Designing a minibinder for a bacterial inorganic diphosphatase

The target is a bacterial inorganic diphosphatase, an enzyme that splits pyrophosphate into phosphate. The site comprises one face of a helix, the neighbouring strand, and a glycine-containing loop with arginines nearby.

Target sequence: MSIDEDRDQLHRDGRCDVVVEIPRGSRNKYEASEDGEIWFDRRLGGPAGFPGDYGYVIGSDGEDGDALDALVLLEEATFPGVHMRCRVIGAFALQVGDIAETKLIVVPETDHHADHLQDLTDLPPAFLDELGAFFTAYRMLETVSVSVGERLDRAAALDVLVAGQG

Starting binder, 88 residues: MTILEKVRYLVALVISILYWLYGVDEPVPYEIEQDGDYISVEIEVGDFLILVRNTSPDEARAELYDDGELVVEATADDKNNIEAKRLR

Computed backbone of the complex, before any changes:
């Protein structure tokens, strides 16, 4: 797997490398430090965990100056610190306070069981509603006002990924 | 989204907020009541009260009260925009 000078091309092709911070099903919140090490932050309340593996896109830069976040749809959780090459199928646009944030929705590119997922419209509408509610509640841990505007199809999500090349 | 889907969405959202911001650590059951054109949900958990209802044929509102004080409000508008705010 090339991790060097091909990253801009990777993102233009709708692919990205995600470092997992929080595994699917986890009720623990983990965070990567500036040097890339994963630290335990705290246990979150409630009976449900994360709806997928959650982390950041290597070599990306969002509107807030931090790496773009990604939710990886998969059947089996991985582990904090896992690097995973993914393909983008869409995104959620959020307004978090005064800052626009985009949450990429991705699948592992080598998981052939996910081959049928090419765009957000391939997911059940009820599941998309659940993801929107999840992002809103999760972001309200840190911010008093959150709104979810649009669900971005694959093409629009790629525009965000490419614009965020770091 | 239908008006019923908007109400369900706001309930799920406020329950998630109750879990994550206010530390409730067990499932919160609820029932949706319909009376003519009105759809509503009322949930009591300890000192918390969640109220969700349609405010028009295509808009809905949710409120979370902590011991009688409104602490979170959320809305789903006629264009399916979802907004949530903490009031403290």
């Amino acid at each position: 797997m090339s991790i060097d000078e091909d990253r801009d091309q990777l993102h233009r092709d709708g692919r990205c490398d995600v470092v997992v911070e929080i595994p699917r099903g986890s009720r623990n919140k983990y965070e990567a430090s500036e040097d890339g090490e994963i630290w335990f932050d705290r246990r979150l309340g409630g009976p449900a965990g994360f709806p997928g593996d959650y982390g950041y896109v290597i070599g990306s830069d969002g509107e807030d100056g931090d790496a773009l976040d990604a939710l990886v749809l998969l059947e089996e959780a991985t582990f904090p610190g896992v690097h995973m090459r993914c393909r983008v199928i869409g995104a959620f646009a959020l307004q978090v306070g005064d800052i626009a944030e985009t949450k990429l929705i991705v699948v592992p590119e080598t998981d052939h069981h996910a081959d049928h997922l090419q765009d957000l419209t391939d997911l059940p509408p009820a599941f998309l509603d659940e993801l929107g509610a999840f992002f809103t509640a999760y972001r309200m841990l840190e911010t008093v006002s959150v709104s979810v505007g649009e669900r971005l199809d694959r093409a629009a999500a790629l525009d965000v990924l490419v614009a965020g090349q770091g | 989204m239908t008006i019923l889907e908007k109400v369900r969405y706001l309930v799920a959202l406020v329950i998630s907020i109750l879990y994550w911001l206010y530390g409730v650590d067990e499932p919160v059951p609820y029932e949706i009541e319909q009376d003519g054109d009105y759809i509503s949900v009322e949930i009591e958990v300890g000192d918390f009260l969640i109220l969700v209802r349609n405010t028009s044929p295509d808009e809905a509102r949710a409120e979370l009260y902590d011991d009688g004080e409104l602490v979170v409000e959320a809305t789903a508008d006629d264009k399916n925009n979802i907004e949530a705010k903490r009031l403290r």

All structures and changes in binding described here are computed predictions, and none has been checked by measurement.

1. Binder helix residue W20 lies against target F134, A137, Y138 and L141, while binder Q34 makes no lasting contact. Would you estimate that W20F with Q34E strengthens, weakens or preserves binding? Result: Strengthens it greatly, by this prediction, and both substitutions are kept. F20 retains those partners and adds target L44. The smaller ring probably fits this hydrophobic patch better, although Q34E may contribute.

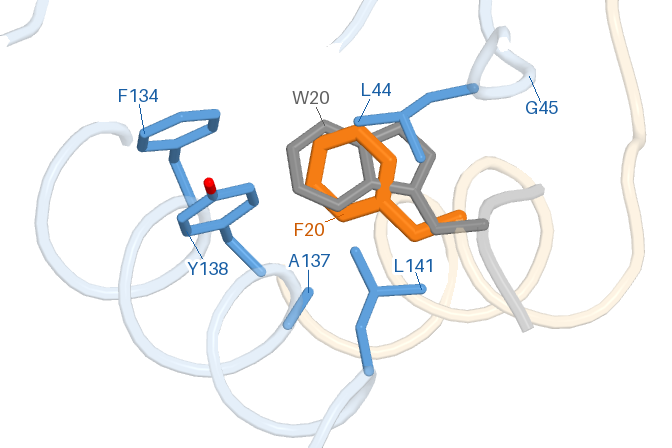
W20F beside target L44, F134, Y138 and L141, with the old side chain gray, the new one orange and target residues blue. Here and below, any dashes link polar atoms that lie close in one sampled model; the text goes by what most predictions agree on, which may be fewer bonds.

2. On the binder's last strand, I82 and R86 form backbone hydrogen bonds with target V148 and V144 respectively, and R86 also rests on M140 and V144. Is I82Q with R86E affinity-enhancing, affinity-reducing or neutral? Result: Predicted to be affinity-reducing, so variant 1 remains the best design so far. The backbone bonds survive, but E86 loses the packing, perhaps because glutamate lacks arginine's reach.

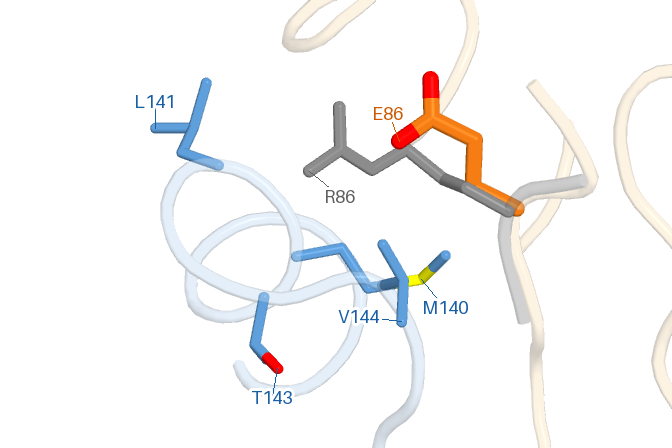
R86E near target M140 and V144.

3. Binder Y19 covers target loop residues G46 and P47 and bonds to G45 through its backbone; binder R86 leans on M140 and V144. Does Y19S with R86H disrupt association? Result: Yes, modelled association is severely disrupted. S19 hydrogen-bonds to the loop but loses the ring's packing, H86 misses M140, and binder D25 loses its salt bridge to target R43. Either substitution could be responsible.

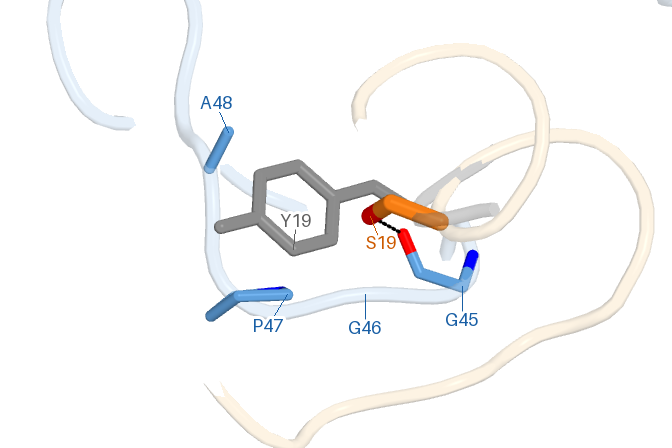
Y19S beside target G45, G46 and P47.

4. Binder Y9 touches target helix residues D129, G132 and A133 and hydrogen-bonds to the G132 backbone; binder E31 has no stable partner on the target. Is Y9F with E31D an upgrade? Result: Yes, a predicted upgrade, and both are carried forward. F9 gives up the hydrogen bond but keeps the helix contacts, and both it and binder I82 now pack against target V148. Added nonpolar contact may outweigh the lost bond, though Y9F is not tested alone.

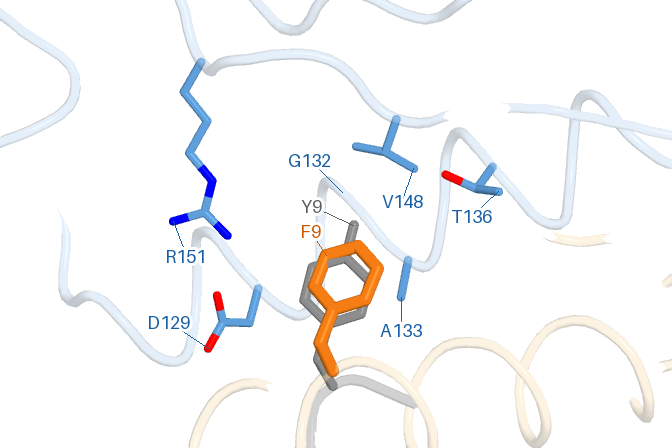
Y9F among target D129, G132, A133 and V148.

5. Binder F20 occupies the target's hydrophobic patch, and binder loop residue P27 meets target P47. Does F20S with P27D make the binder less effective? Result: Yes, it is expected to bind far less effectively than variant 4. S20 reaches only L141, and D27 just grazes P47. Both changes swap a nonpolar contact for a polar side chain, which probably leaves hydrophobic surface uncovered.

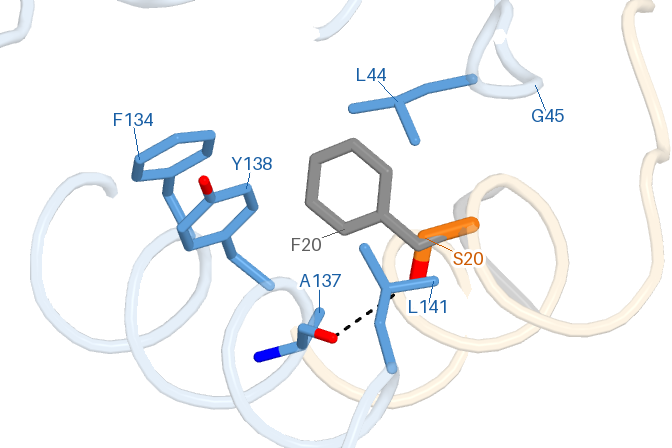
F20S facing target L44, F134, A137, Y138 and L141.

6. Binder loop residue D25 forms salt bridges with target R27 and R43 and bonds to the G46 backbone, while binder Y19 lies over G46 and P47. What is the impact of Y19Q with D25R? Result: Computed binding strength falls sharply. R25 brings a positive charge close to both arginines, and Q19 stops packing against G46. Repulsion is a likely cause, possibly compounded by loss of the ring.

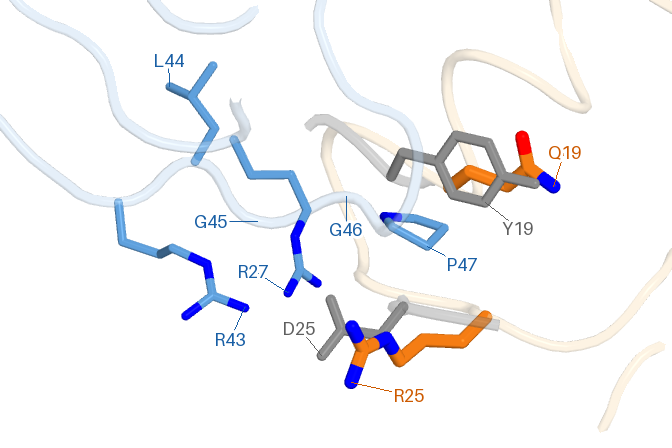
D25R and Y19Q near target R27, R43, G46 and P47.

7. Binder I82 pairs with target V148, while binder A84 touches target M140 and pairs its backbone with V146. Does I82F with A84Y strengthen, weaken or preserve binding? Result: Weakens it greatly, by this prediction. Both backbone bonds persist and Y84 adds contact with V144, although binder L13 loses target A133. The contacts explain little here; the rings may be too bulky for closely paired strands.

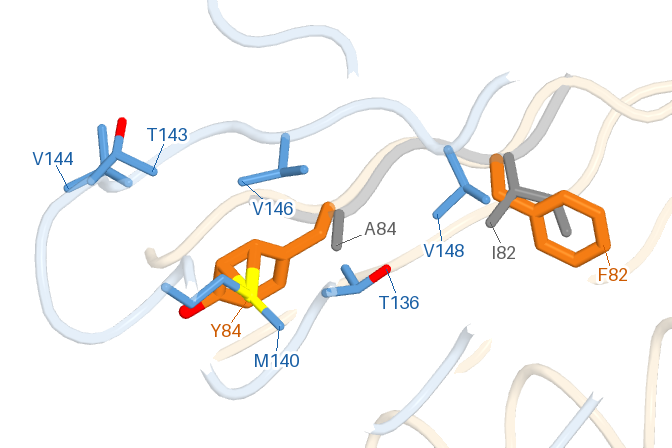
A84Y and I82F alongside target M140, V144, V146 and V148.

8. Binder I17 sits against target A137 and M140, and binder D25 engages the target's arginines. How would you classify the effect of I17Y with D25Q on affinity? Result: Affinity-reducing, as modelled. Neutral Q25 offers a hydrogen bond to R27 in place of the salt bridges. Y17 gains target L141, but binder L21 loses M140. Lost charge pairing is a plausible cause, as is crowding by tyrosine.

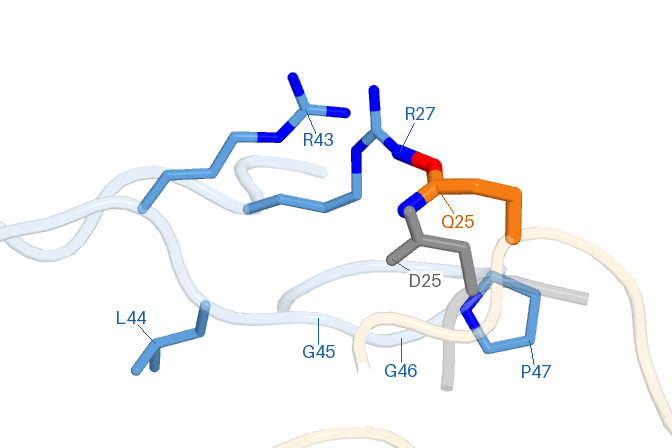
D25Q beside target R27, R43 and G46.

9. Binder L13 contacts target A133, T136 and A137, while binder E83 only skims V146 and S147. Does L13V with E83N disrupt association? Result: No, predicted association is about the same, and variant 4 stays the best design so far. V13 loses A137, N83 hydrogen-bonds to S147, and packing on target V148 drops away. These contacts may be minor, or the changes may offset each other.

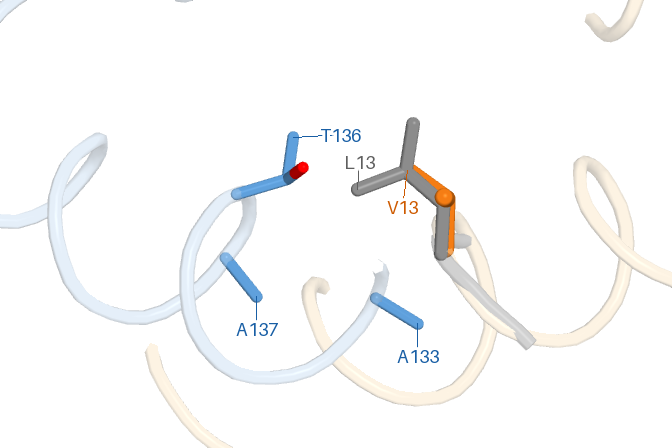
L13V next to target A133, T136 and A137.

10. Binder G23 brushes target G45, and binder A84 sits by M140 with its backbone bonded to V146. Is G23Q with A84W an upgrade? Result: No, a large predicted downgrade. Q23 bonds to the G45 backbone, and W84 spreads over M140, V144 and S145 but loses the bond to V146. The indole may pry the strands apart, which would suggest that extra contact cannot replace backbone pairing.

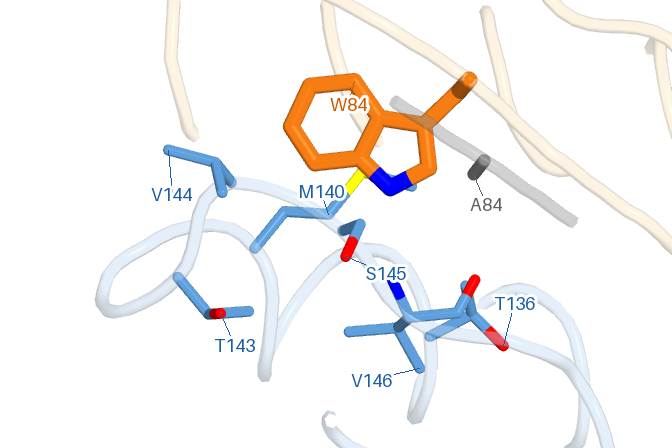
A84W near target M140, V144, S145 and V146.

11. Binder F20 touches target L44, F134, A137, Y138 and L141, whereas binder E44 has no persistent contact. Does F20V with E44R make the binder less effective? Result: No, it is predicted to bind more effectively and becomes the best design so far. V20 keeps F134, A137 and L141, binder S16 gains target A133, and binder Y19 gains a backbone bond to G45. A compact nonpolar residue may let the helix settle better. R44 makes no regular contact either, but its reversed charge could matter.

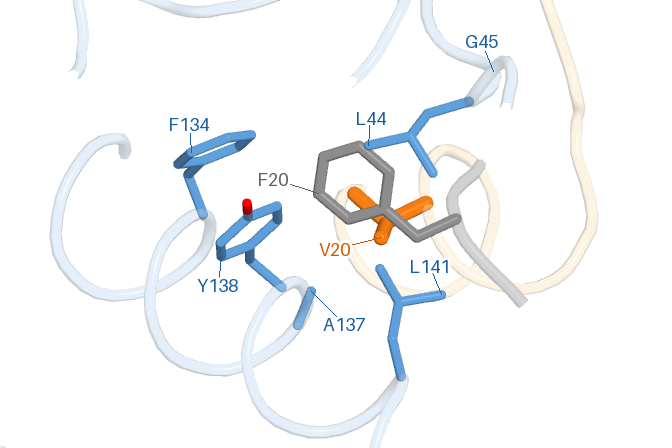
F20V facing target F134, A137, Y138 and L141.

12. Binder A12 scarcely reaches target A133, while binder D25 holds R27, R43 and the G46 backbone. What is the impact of A12F with D25E? Result: Predicted binding strength drops far below that of variant 11. E25 keeps the salt bridges but loses the G46 bond. F12 meets target D129 and E130, and binder S16 loses A133. Glutamate may be too long, or the new ring may displace the helix.

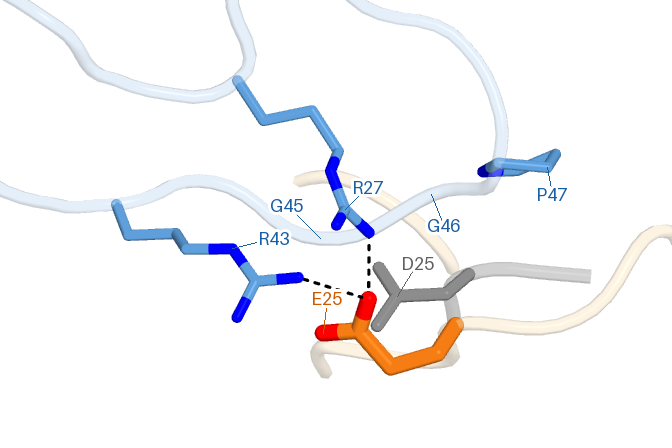
D25E beside target R27, R43 and G46.

13. Binder P27 rests on target P47, and binder A84 adjoins M140 and V146. Would you expect P27W with A84D to strengthen, weaken or preserve binding? Result: A large weakening is predicted. No reliable bound arrangement emerges, so the new contacts are unknown. Placing a charge against M140 could be costly, as could replacing a rigid loop proline with tryptophan.

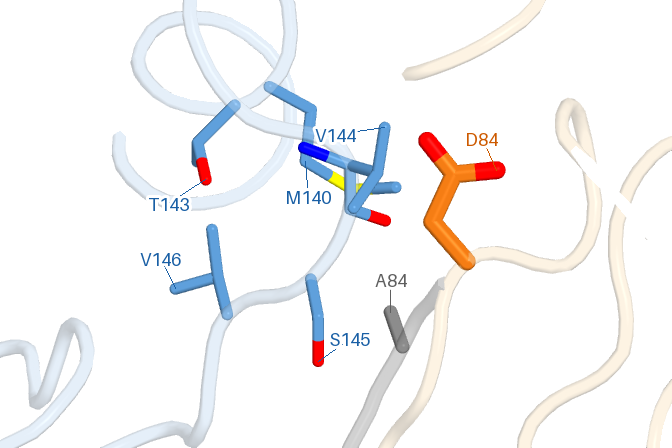
A84D near target M140, V144 and V146, with the variant laid onto the earlier design's pose.

14. Binder A84 nestles against target M140, while its neighbour K85 lightly touches M140, V144 and S145. Is A84S with K85L affinity-enhancing, affinity-reducing or neutral? Result: Strongly affinity-reducing, as computed. The binder's placement is too uncertain for contacts to explain this. Even a small polar group may suit position 84 poorly, but K85L could equally be responsible.

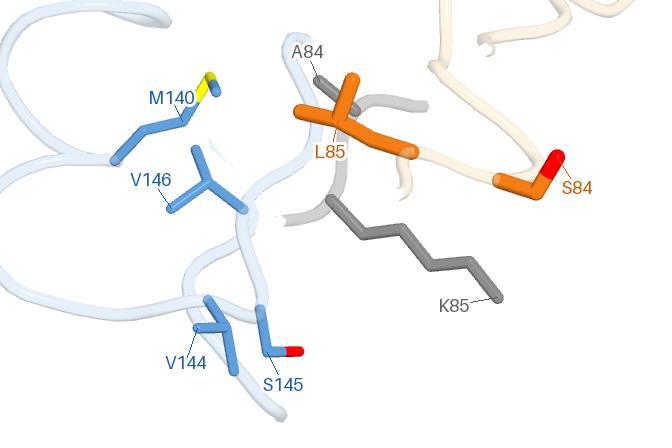
K85L and A84S alongside target M140, V144, S145 and V146.

15. Binder I17 and A84 both touch target M140, and I17 also meets A137. Does I17V with A84K disrupt association? Result: Yes, predicted association is severely disrupted, and the complex cannot be modelled with confidence. A long, charged lysine plausibly fits badly where alanine sat, though the shorter V17 may contribute.

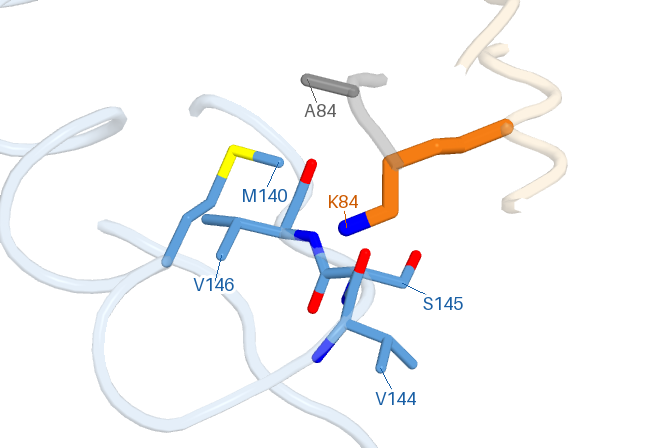
A84K near target M140, V144 and V146, with the variant superposed on the earlier design's pose.

The best design overall is variant 11, which carries Y9F, W20V, E31D, Q34E and E44R relative to the start. It is predicted to bind far better than the starting design, and its interface is modelled with confidence.

Final sequence: MTILEKVRFLVALVISILYVLYGVDEPVPYDIEEDGDYISVEIRVGDFLILVRNTSPDEARAELYDDGELVVEATADDKNNIEAKRLR

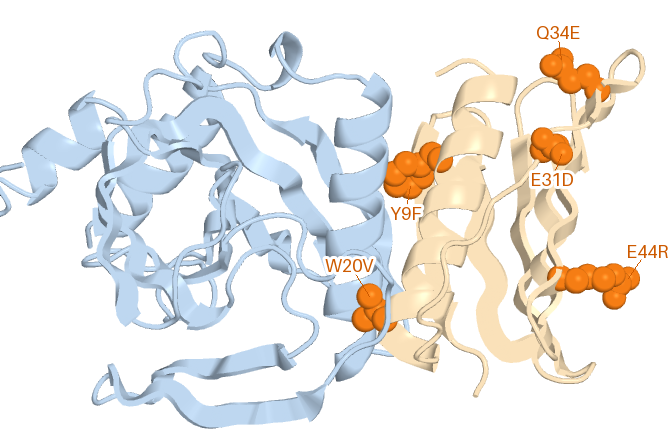
The final complex, with the target pale blue, the binder pale orange and side chains that differ from the start as orange spheres.

The predictions favor a binder that engages this target with a helix, a loop and a strand, although paired substitutions make each positional preference an inference. On the binder helix they favor nonpolar side chains: phenylalanine at 9, and valine or phenylalanine at 20 over tryptophan or serine, with I17 and L21 covering target A137, M140 and L141. Position 13 appears to accept leucine or valine. Against the target loop, they favor binder Y19 and P27 for packing on P47, and aspartate at 25, which reaches both arginines and the G46 backbone. On the binder strand, they favor backbone pairing through 82, 84 and 86, with alanine at 84 and an arginine at 86 that reaches target M140. They disfavor bulky or polar residues at 84, removing the ring at 19, and neutralizing or reversing the charge at 25.